Mutating an antibody Fv against a DUF1508 protein

The target was a DUF1508 domain-containing protein from Gammaproteobacteria. The site on it spanned several strands and their neighbouring loops, where hydrophobic side chains and glycines lay among charged residues.

Target sequence: MAATFELKTTPEQQFHFTLVDTDGIDLLIGGEYPSRQEAEQAISEVRTGSLMGHLIAAGKVPAGDSFFVIKNGGGEIIAKSQLFSSQMEFDSSLHQVKDNACVAEITDLTTGS

Starting Fv: VH: QVQLQESGPGLVKPSETLSLTCTVSGFSMRNIDMHWVRQAPGKGLEWLGVIYSNGTTTYNTPFTSRLTISVDTSKNQFSLKLSSVTAADTAVYYCARSHIDPIDHWGQGTLVTVSS VL: EIVLTQSPDFQSVTPKEKVTITCRASQSVDTNLHWYQQKPDQSPKLLIKHASTLASGIPSRFSGSGSGTDFTLTINSLEAEDAATYYCQQQFDYPYTFGQGTKLEIK

Computed backbone of the complex, before any changes:
Amino acid sequence: MAATFELKTTPEQQFHFTLVDTDGIDLLIGGEYPSRQEAEQAISEVRTGSLMGHLIAAGKVPAGDSFFVIKNGGGEIIAKSQLFSSQMEFDSSLHQVKDNACVAEITDLTTGS
Amino acid sequence: QVQLQESGPGLVKPSETLSLTCTVSGFSMRNIDMHWVRQAPGKGLEWLGVIYSNGTTTYNTPFTSRLTISVDTSKNQFSLKLSSVTAADTAVYYCARSHIDPIDHWGQGTLVTVSS
Amino acid sequence: EIVLTQSPDFQSVTPKEKVTITCRASQSVDTNLHWYQQKPDQSPKLLIKHASTLASGIPSRFSGSGSGTDFTLTINSLEAEDAATYYCQQQFDYPYTFGQGTKLEIK
Repeated sequence: MAATFELKTTPEQQFHFTLVDTDGIDLLIGGEYPSRQEAEQAISEVRTGSLMGHLIAAGKVPAGDSFFVIKNGGGEIIAKSQLFSSQMEFDSSLHQVKDNACVAEITDLTTGS
Repeated sequence: QVQLQESGPGLVKPSETLSLTCTVSGFSMRNIDMHWVRQAPGKGLEWLGVIYSNGTTTYNTPFTSRLTISVDTSKNQFSLKLSSVTAADTAVYYCARSHIDPIDHWGQGTLVTVSS
Repeated sequence: EIVLTQSPDFQSVTPKEKVTITCRASQSVDTNLHWYQQKPDQSPKLLIKHASTLASGIPSRFSGSGSGTDFTLTINSLEAEDAATYYCQQQFDYPYTFGQGTKLEIK
């Protein structure tokens, strides 16, 4: 249903985000960014990309598990889903991302806890 | 900082199992894919396989019957076992990580020599 | 599996010169082609990701171009520290593969 971007820092003082559902499941995993501004820009691009079918791509690993990615306008992958062992889980997760990423708020966890 | 460190015996007898551990620090293993790559002395890089964050593995075709990659998140470790080794398995073994982009961090490498 | 063929295998070059290394894939890898630098007795280091994007901390004298099957790594003004072996690598399809490597030495 609802989802939230969690913004965190790494021990190397990089910024990292995930999109999480209400059960704490990671719907999308972002990259690592040298600044908050770059991380927030990437979040903005995920919001936009989640609405545009040509910026969403699916893939599979040889074991058959599937995943999807969100790309920015330049074609760079900026977020990636978990691996799914069933089509049902893939479809459900992709629907949640498409429904919720564009309106998800950011929870700032950069002070750690 | 991100660190990956390979460890294991440097000498393995033919027909035995090569066993290596990669200890990781400075990042969460939660959403990271972990790779093994090797390099025979004086030769190029050979990708061996990957373990994904959900525990699924993909192995390079020649190794599907001999290679096992596994993870122990409680120890921040992942490991490689390669059974029935021969002299052709002599190489520097690297562990490496990727998350969203290609492999971006490599361990220092550990030489494993297969000899009687 | 996708074979990556680099050219040249070896090149001896003068500092400050422009160096071009090519990588040809046996089938299209779109832009899922990456470049690594390996200095003697060191681990590989990511230089260029996705054909043309500089990795963090890599000097601007390095650049990459190409898509599909033909890719190029360029060093605009070679420095002594660039003596290394360079590998292209594809992550378009399994198994992931590397080119055979291009060794650069300084004259």

All structures and binding outcomes here came from computation, and none was measured. Numbering runs sequentially along each chain; antibody residues are marked VH or VL, and unmarked residues belong to the target. Each variant was built on and compared with the reference, the best design up to that point, initially the starting Fv.

1. VL Y94D replaced a CDR-L3 tyrosine that rested against P62. It was predicted to diminish binding. The aspartate still touched P62, but a small charged group was probably a poorer partner for proline than an aromatic ring.

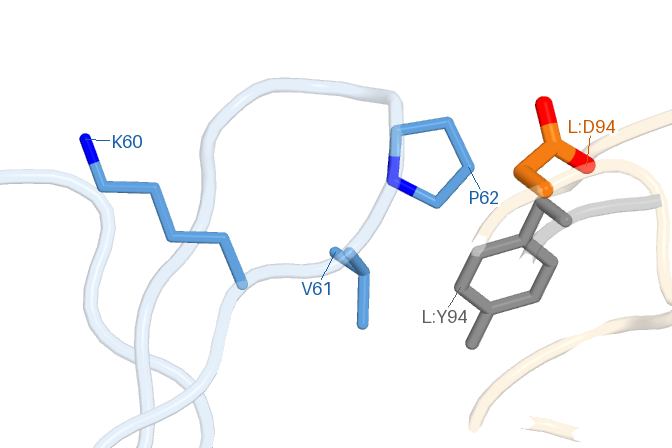
VL Y94D is shown near K60, V61 and P62, with the old side chain gray, the new one orange and target residues blue. These views use one predicted model apiece and draw its polar contacts as dashes; the text counts only contacts that most of the models share.

2. VH G26F + VH R30K + VH Y52H altered a glycine that grazed P11, an arginine salt-bridged to D26 but close to K8, and a tyrosine lying against V61 and L83. The combination was predicted to be neutral and was not kept. Phenylalanine still only grazed P11, lysine held the salt bridge, and histidine met both hydrophobic residues, suggesting that the essential charge and ring were preserved.

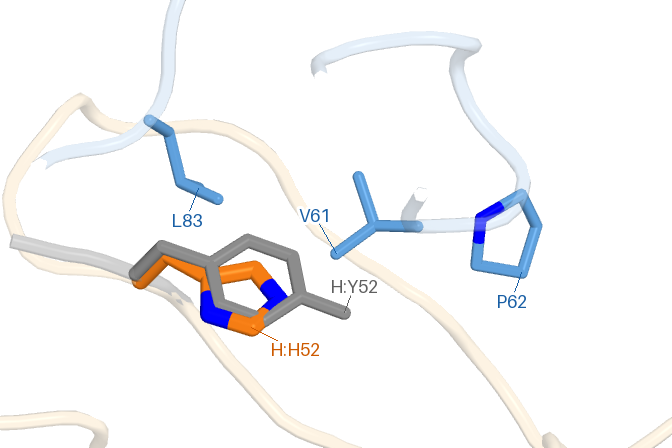
VH Y52H is shown beside V61, P62 and L83.

3. VH T56S + VH I100V + VL Y94N shrank three side chains, which respectively hydrogen-bonded to D65, contacted I77, I78 and A79, and touched P62. The result was a large predicted loss. The complex could not be modelled reliably, and no single mutation could be blamed.

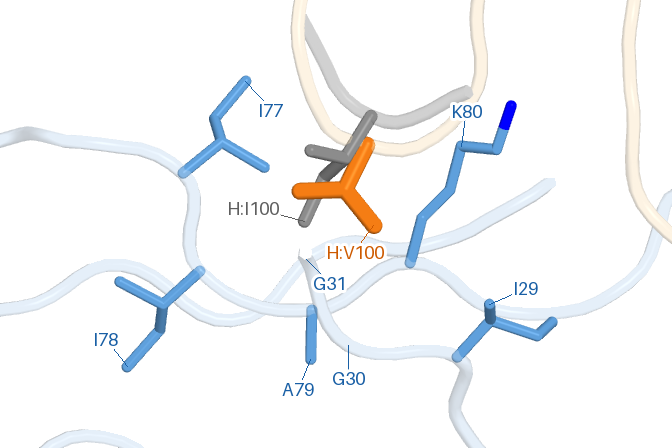
VH I100V is shown with I29 to G31 and I77 to K80.

4. VH Y52R exchanged the CDR-H2 ring on V61 and L83 for arginine. This variant was far less likely to bind, by the model. No dependable binding geometry emerged, though a flexible, charged side chain plausibly suited this hydrophobic patch less than a tyrosine or histidine ring.

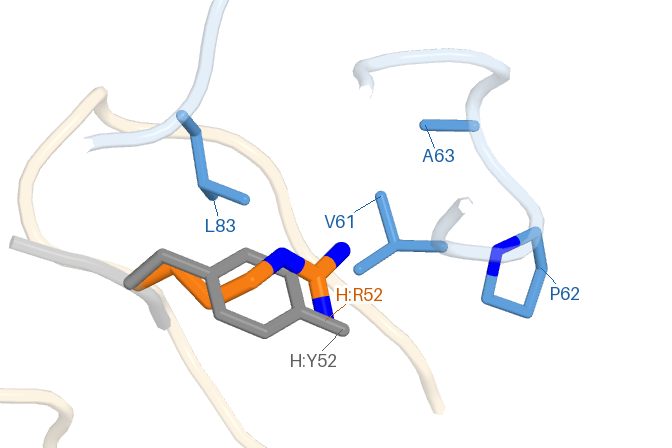
VH Y52R is shown near V61, P62, A63 and L83.

5. VL Y94I put a branched hydrophobic residue in place of the tyrosine on P62. It was expected to reduce affinity sharply. Isoleucine still touched P62, so the contacts did not explain the drop. Together with the aspartate result, it hinted that the flat ring mattered more than hydrophobicity alone.

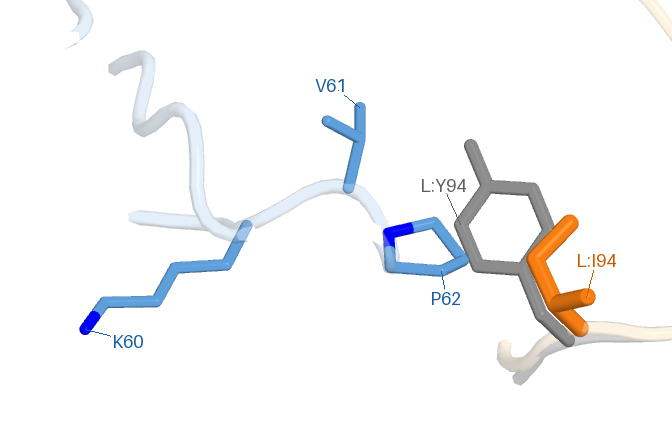
VL Y94I is shown beside K60, V61 and P62.

6. VH N54Y changed a CDR-H2 asparagine that hydrogen-bonded to D65 and leaned on L83. It was predicted to be deleterious. Tyrosine gave up both contacts and lay against Q82, apparently a poor trade for a short polar link to the aspartate.

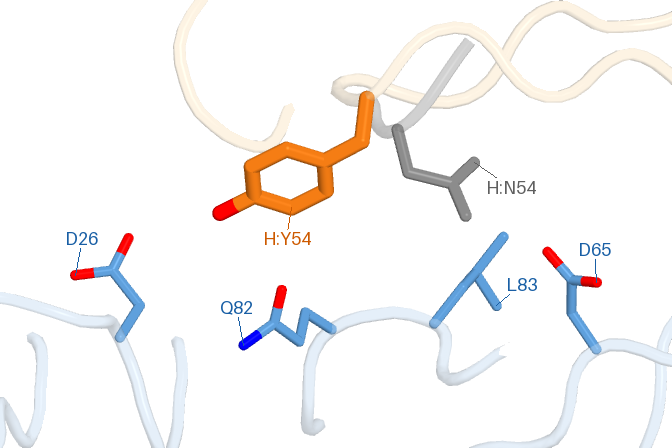
VH N54Y is shown with D26, D65, Q82 and L83.

7. VH T56Y replaced the other CDR-H2 hydrogen-bond partner of D65. It was predicted to diminish binding greatly. The Fv could not be placed on the target with confidence; the ring may have been too bulky to position its hydroxyl as threonine did.

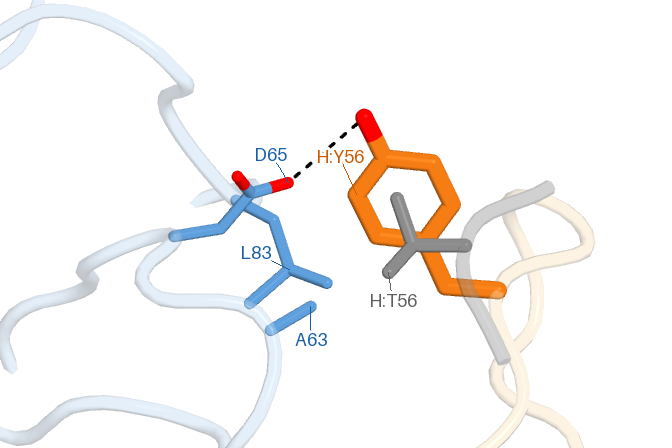
VH T56Y is shown near A63, D65 and L83.

8. VH H99L changed a CDR-H3 histidine whose only contact was G31. It brought a large predicted gain and became the reference. Leucine nestled against H16, I29, G31 and E32, and its backbone hydrogen-bonded to K80. VH I100 shifted from I77 toward I29, and VH N31 gained a hydrogen bond to Q82. The nonpolar side chain probably fitted this surface more closely than the polar ring had.

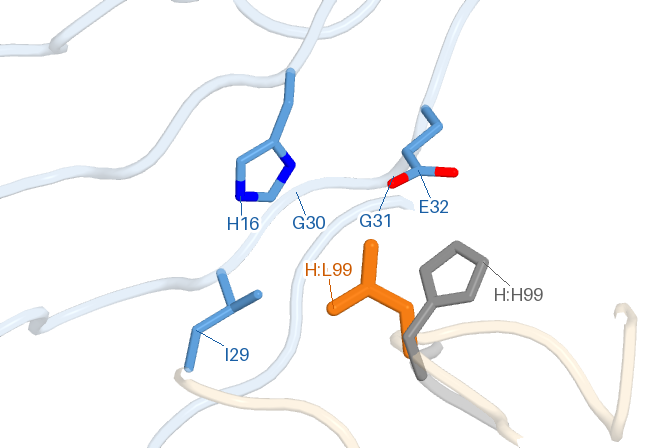
VH H99L is shown among H16, I29, G30, G31 and E32.

9. VH D33K reversed the charge of a CDR-H1 residue salt-bridged to K80. It was expected to reduce affinity. Two lysines now sat close together, making repulsion a likely cause, and VH N54 also lost its contacts with D65 and L83.

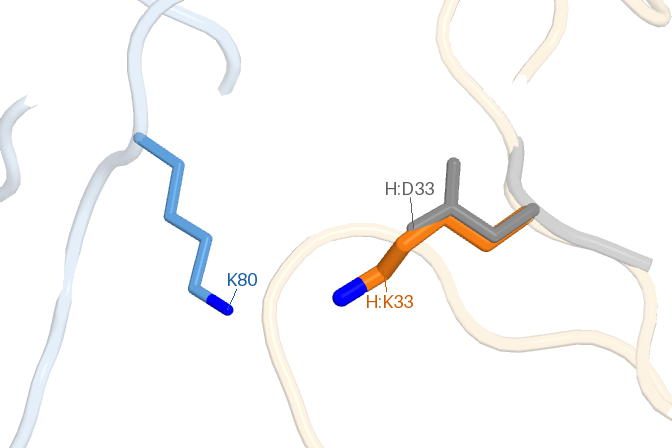
VH D33K is shown next to K80.

10. VH G26F + VH R30Q + VH I100Y changed the glycine skimming P11 and E12, the arginine bonded to D26 and the G24 backbone, and the isoleucine contacting I29 to G31, I78 and A79. The set was predicted to be strongly deleterious. Phenylalanine met P11 and tyrosine hydrogen-bonded to the G31 and I78 backbones, but glutamine made no lasting contact. The missing salt bridge or the tyrosine's bulk could have been responsible; this variant did not separate them.

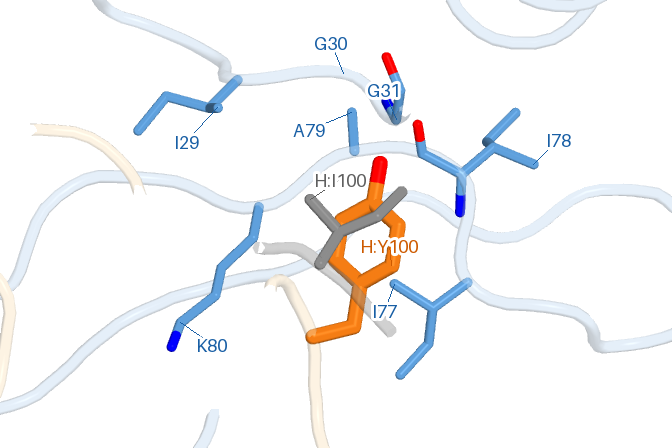
VH I100Y is shown with I29 to G31 and I77 to K80.

11. VH N31L replaced a CDR-H1 asparagine that hydrogen-bonded to D26 and Q82 and touched I29. Predicted binding stayed about the same, and the reference stood. Leucine settled against H16, T18 and I29, so added packing may have offset the lost hydrogen bonds.

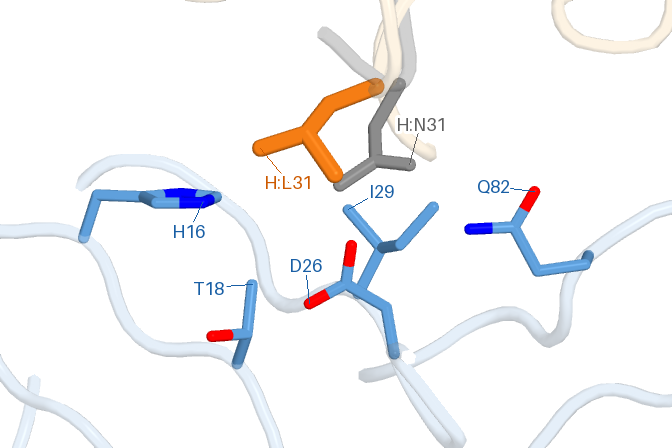
VH N31L is shown among H16, T18, D26, I29 and Q82.

12. VH T58N changed a CDR-H2 threonine resting on P62. The variant was less likely to bind, by the model. Asparagine left P62 and only brushed A63, perhaps because it lacked threonine's methyl group to set against the proline.

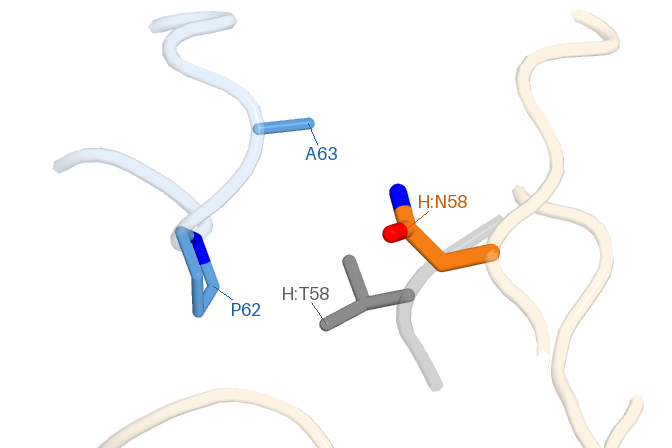
VH T58N is shown beside P62 and A63.

13. VH N54W put tryptophan where asparagine engaged D65 and L83. The outcome was a predicted loss. Tryptophan found no stable partner on the target. As with tyrosine, a large ring seemed unable to stand in for the compact hydrogen-bond donor.

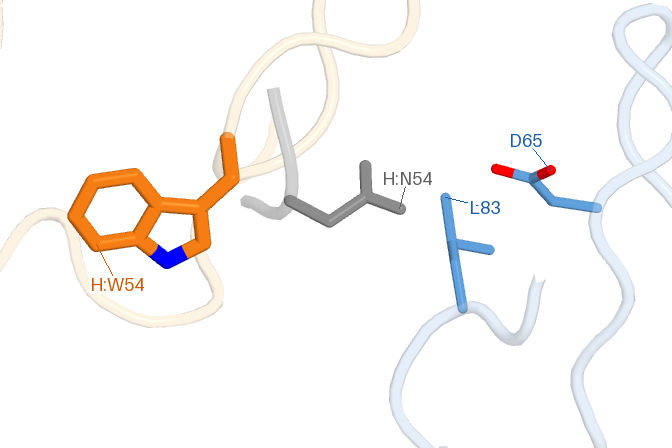
VH N54W is shown near D65 and L83.

14. VH D101S changed a CDR-H3 aspartate that had no persistent target contact. It was predicted to boost binding and was carried forward with VH H99L. Serine merely grazed I77, but VH I100 now met K80, VL H50 met I77, and VL T31 hydrogen-bonded to the G75 backbone, while VH L99 lost its bond to K80. The benefit was probably indirect, with removal of the charge letting nearby loops settle against the target.

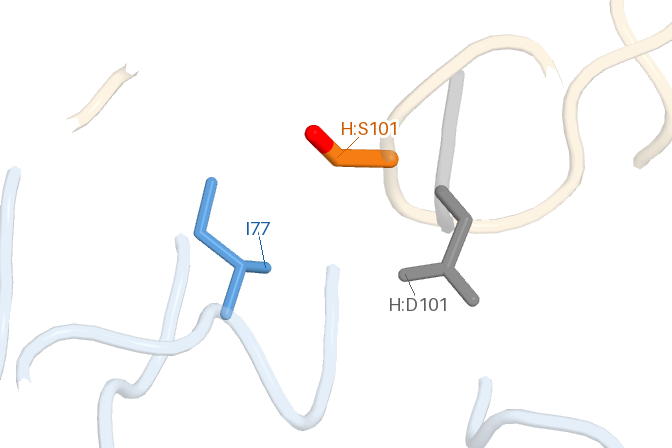
VH D101S is shown next to I77.

15. VH L99N swapped the leucine, then lying on I29, G31 and E32, for a polar residue of similar size. It was expected to reduce affinity severely. Asparagine kept only G31, just as histidine had, supporting the idea that this position depended on nonpolar packing.

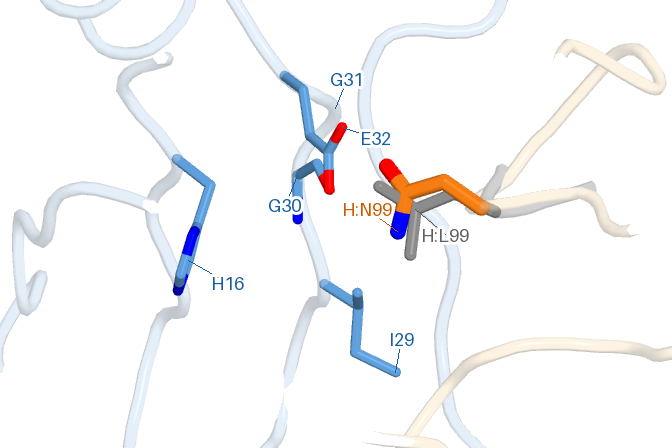
VH L99N is shown among H16, I29, G30, G31 and E32.

16. VH M34F + VL T53Y + VL Q91D changed a CDR-L2 threonine that touched E76, along with two residues lacking regular target contacts. The combination was predicted to be beneficial, and all three mutations joined the reference. Tyrosine hydrogen-bonded to N72 and lay across G74 and E76, while the other two still made no steady contact. Its longer reach was a plausible explanation, although effects of the other mutations within the Fv could not be excluded.

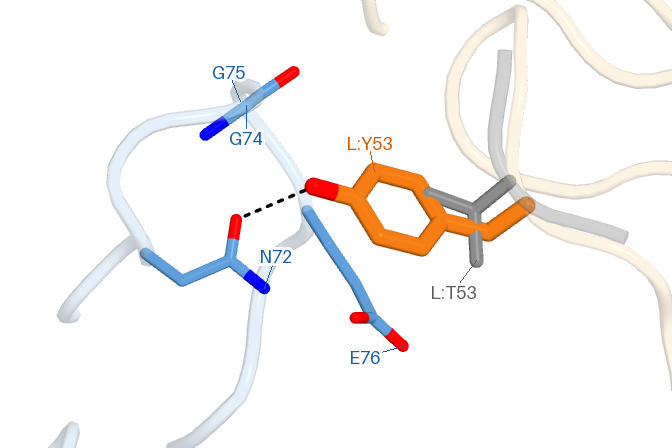
VL T53Y is shown with N72, G74, G75 and E76.

17. VH N31Y replaced the asparagine that bonded to D26 and Q82 and contacted I29. It was predicted to be neutral and was not retained. Tyrosine kept a hydrogen bond to D26 and pressed against T18, D26 and I29, but the Q82 bond disappeared and VH L99 lost I29. These changes may have roughly cancelled.

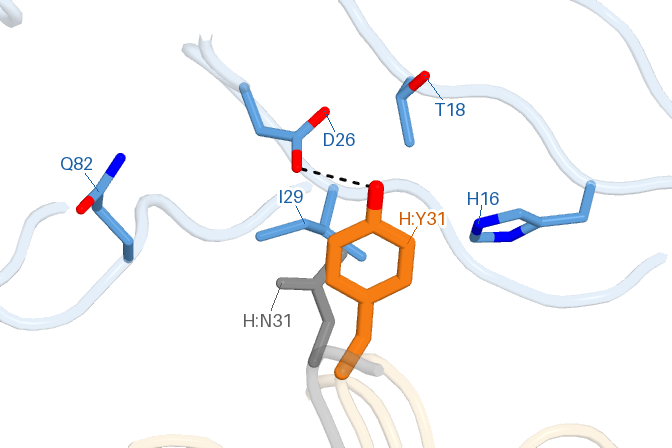
VH N31Y is shown among H16, T18, D26, I29 and Q82.

The best design overall was variant 16, carrying VH M34F + VH H99L + VH D101S + VL T53Y + VL Q91D. It was predicted to bind far better than the starting Fv, with a confidently modelled interface.

Final Fv: VH: QVQLQESGPGLVKPSETLSLTCTVSGFSMRNIDFHWVRQAPGKGLEWLGVIYSNGTTTYNTPFTSRLTISVDTSKNQFSLKLSSVTAADTAVYYCARSLISPIDHWGQGTLVTVSS VL: EIVLTQSPDFQSVTPKEKVTITCRASQSVDTNLHWYQQKPDQSPKLLIKHASYLASGIPSRFSGSGSGTDFTLTINSLEAEDAATYYCQQDFDYPYTFGQGTKLEIK

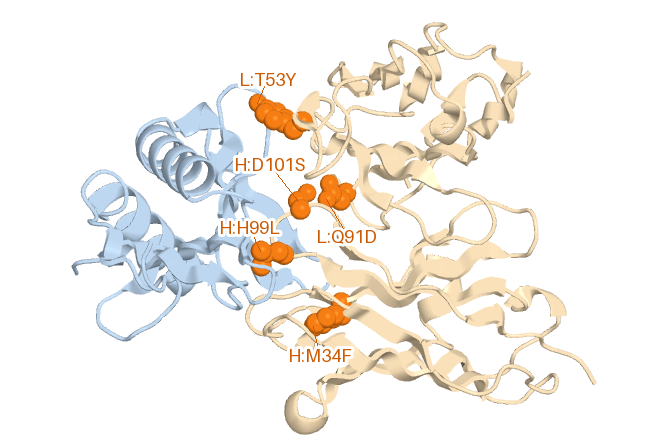
The whole final complex is shown with the target pale blue, the Fv pale orange and side chains that differ from the start as orange spheres.

Against this target, the predictions favored a nonpolar CDR-H3 at the heart of the interface. Leucine at VH 99 covered H16, I29, G31 and E32, with VH I100 alongside on I29, G30, I78 and K80, and serine was preferred to aspartate at VH 101. Complementary charges surrounded this core: VH R30 with D26, VH D33 with K80, VH R97 with E32 and VL K49 with E76, though only the VH D33 pairing was tested alone.

Around D65, the predictions favored short hydrogen-bond donors, asparagine at VH 54 and threonine at VH 56. The patch of V61, P62 and L83 was best served by rings at VH 52 and VL 94 and threonine at VH 58. Tyrosine at VL 53 reached N72 and G74 as part of a favorable combination, while VH 31 accepted asparagine, leucine or tyrosine about equally. The changes to avoid, by the model, were polar residues at VH 99, positive charge at VH 33 or VH 52, bulky aromatics at VH 54 or VH 56, and loss of the ring at VL 94.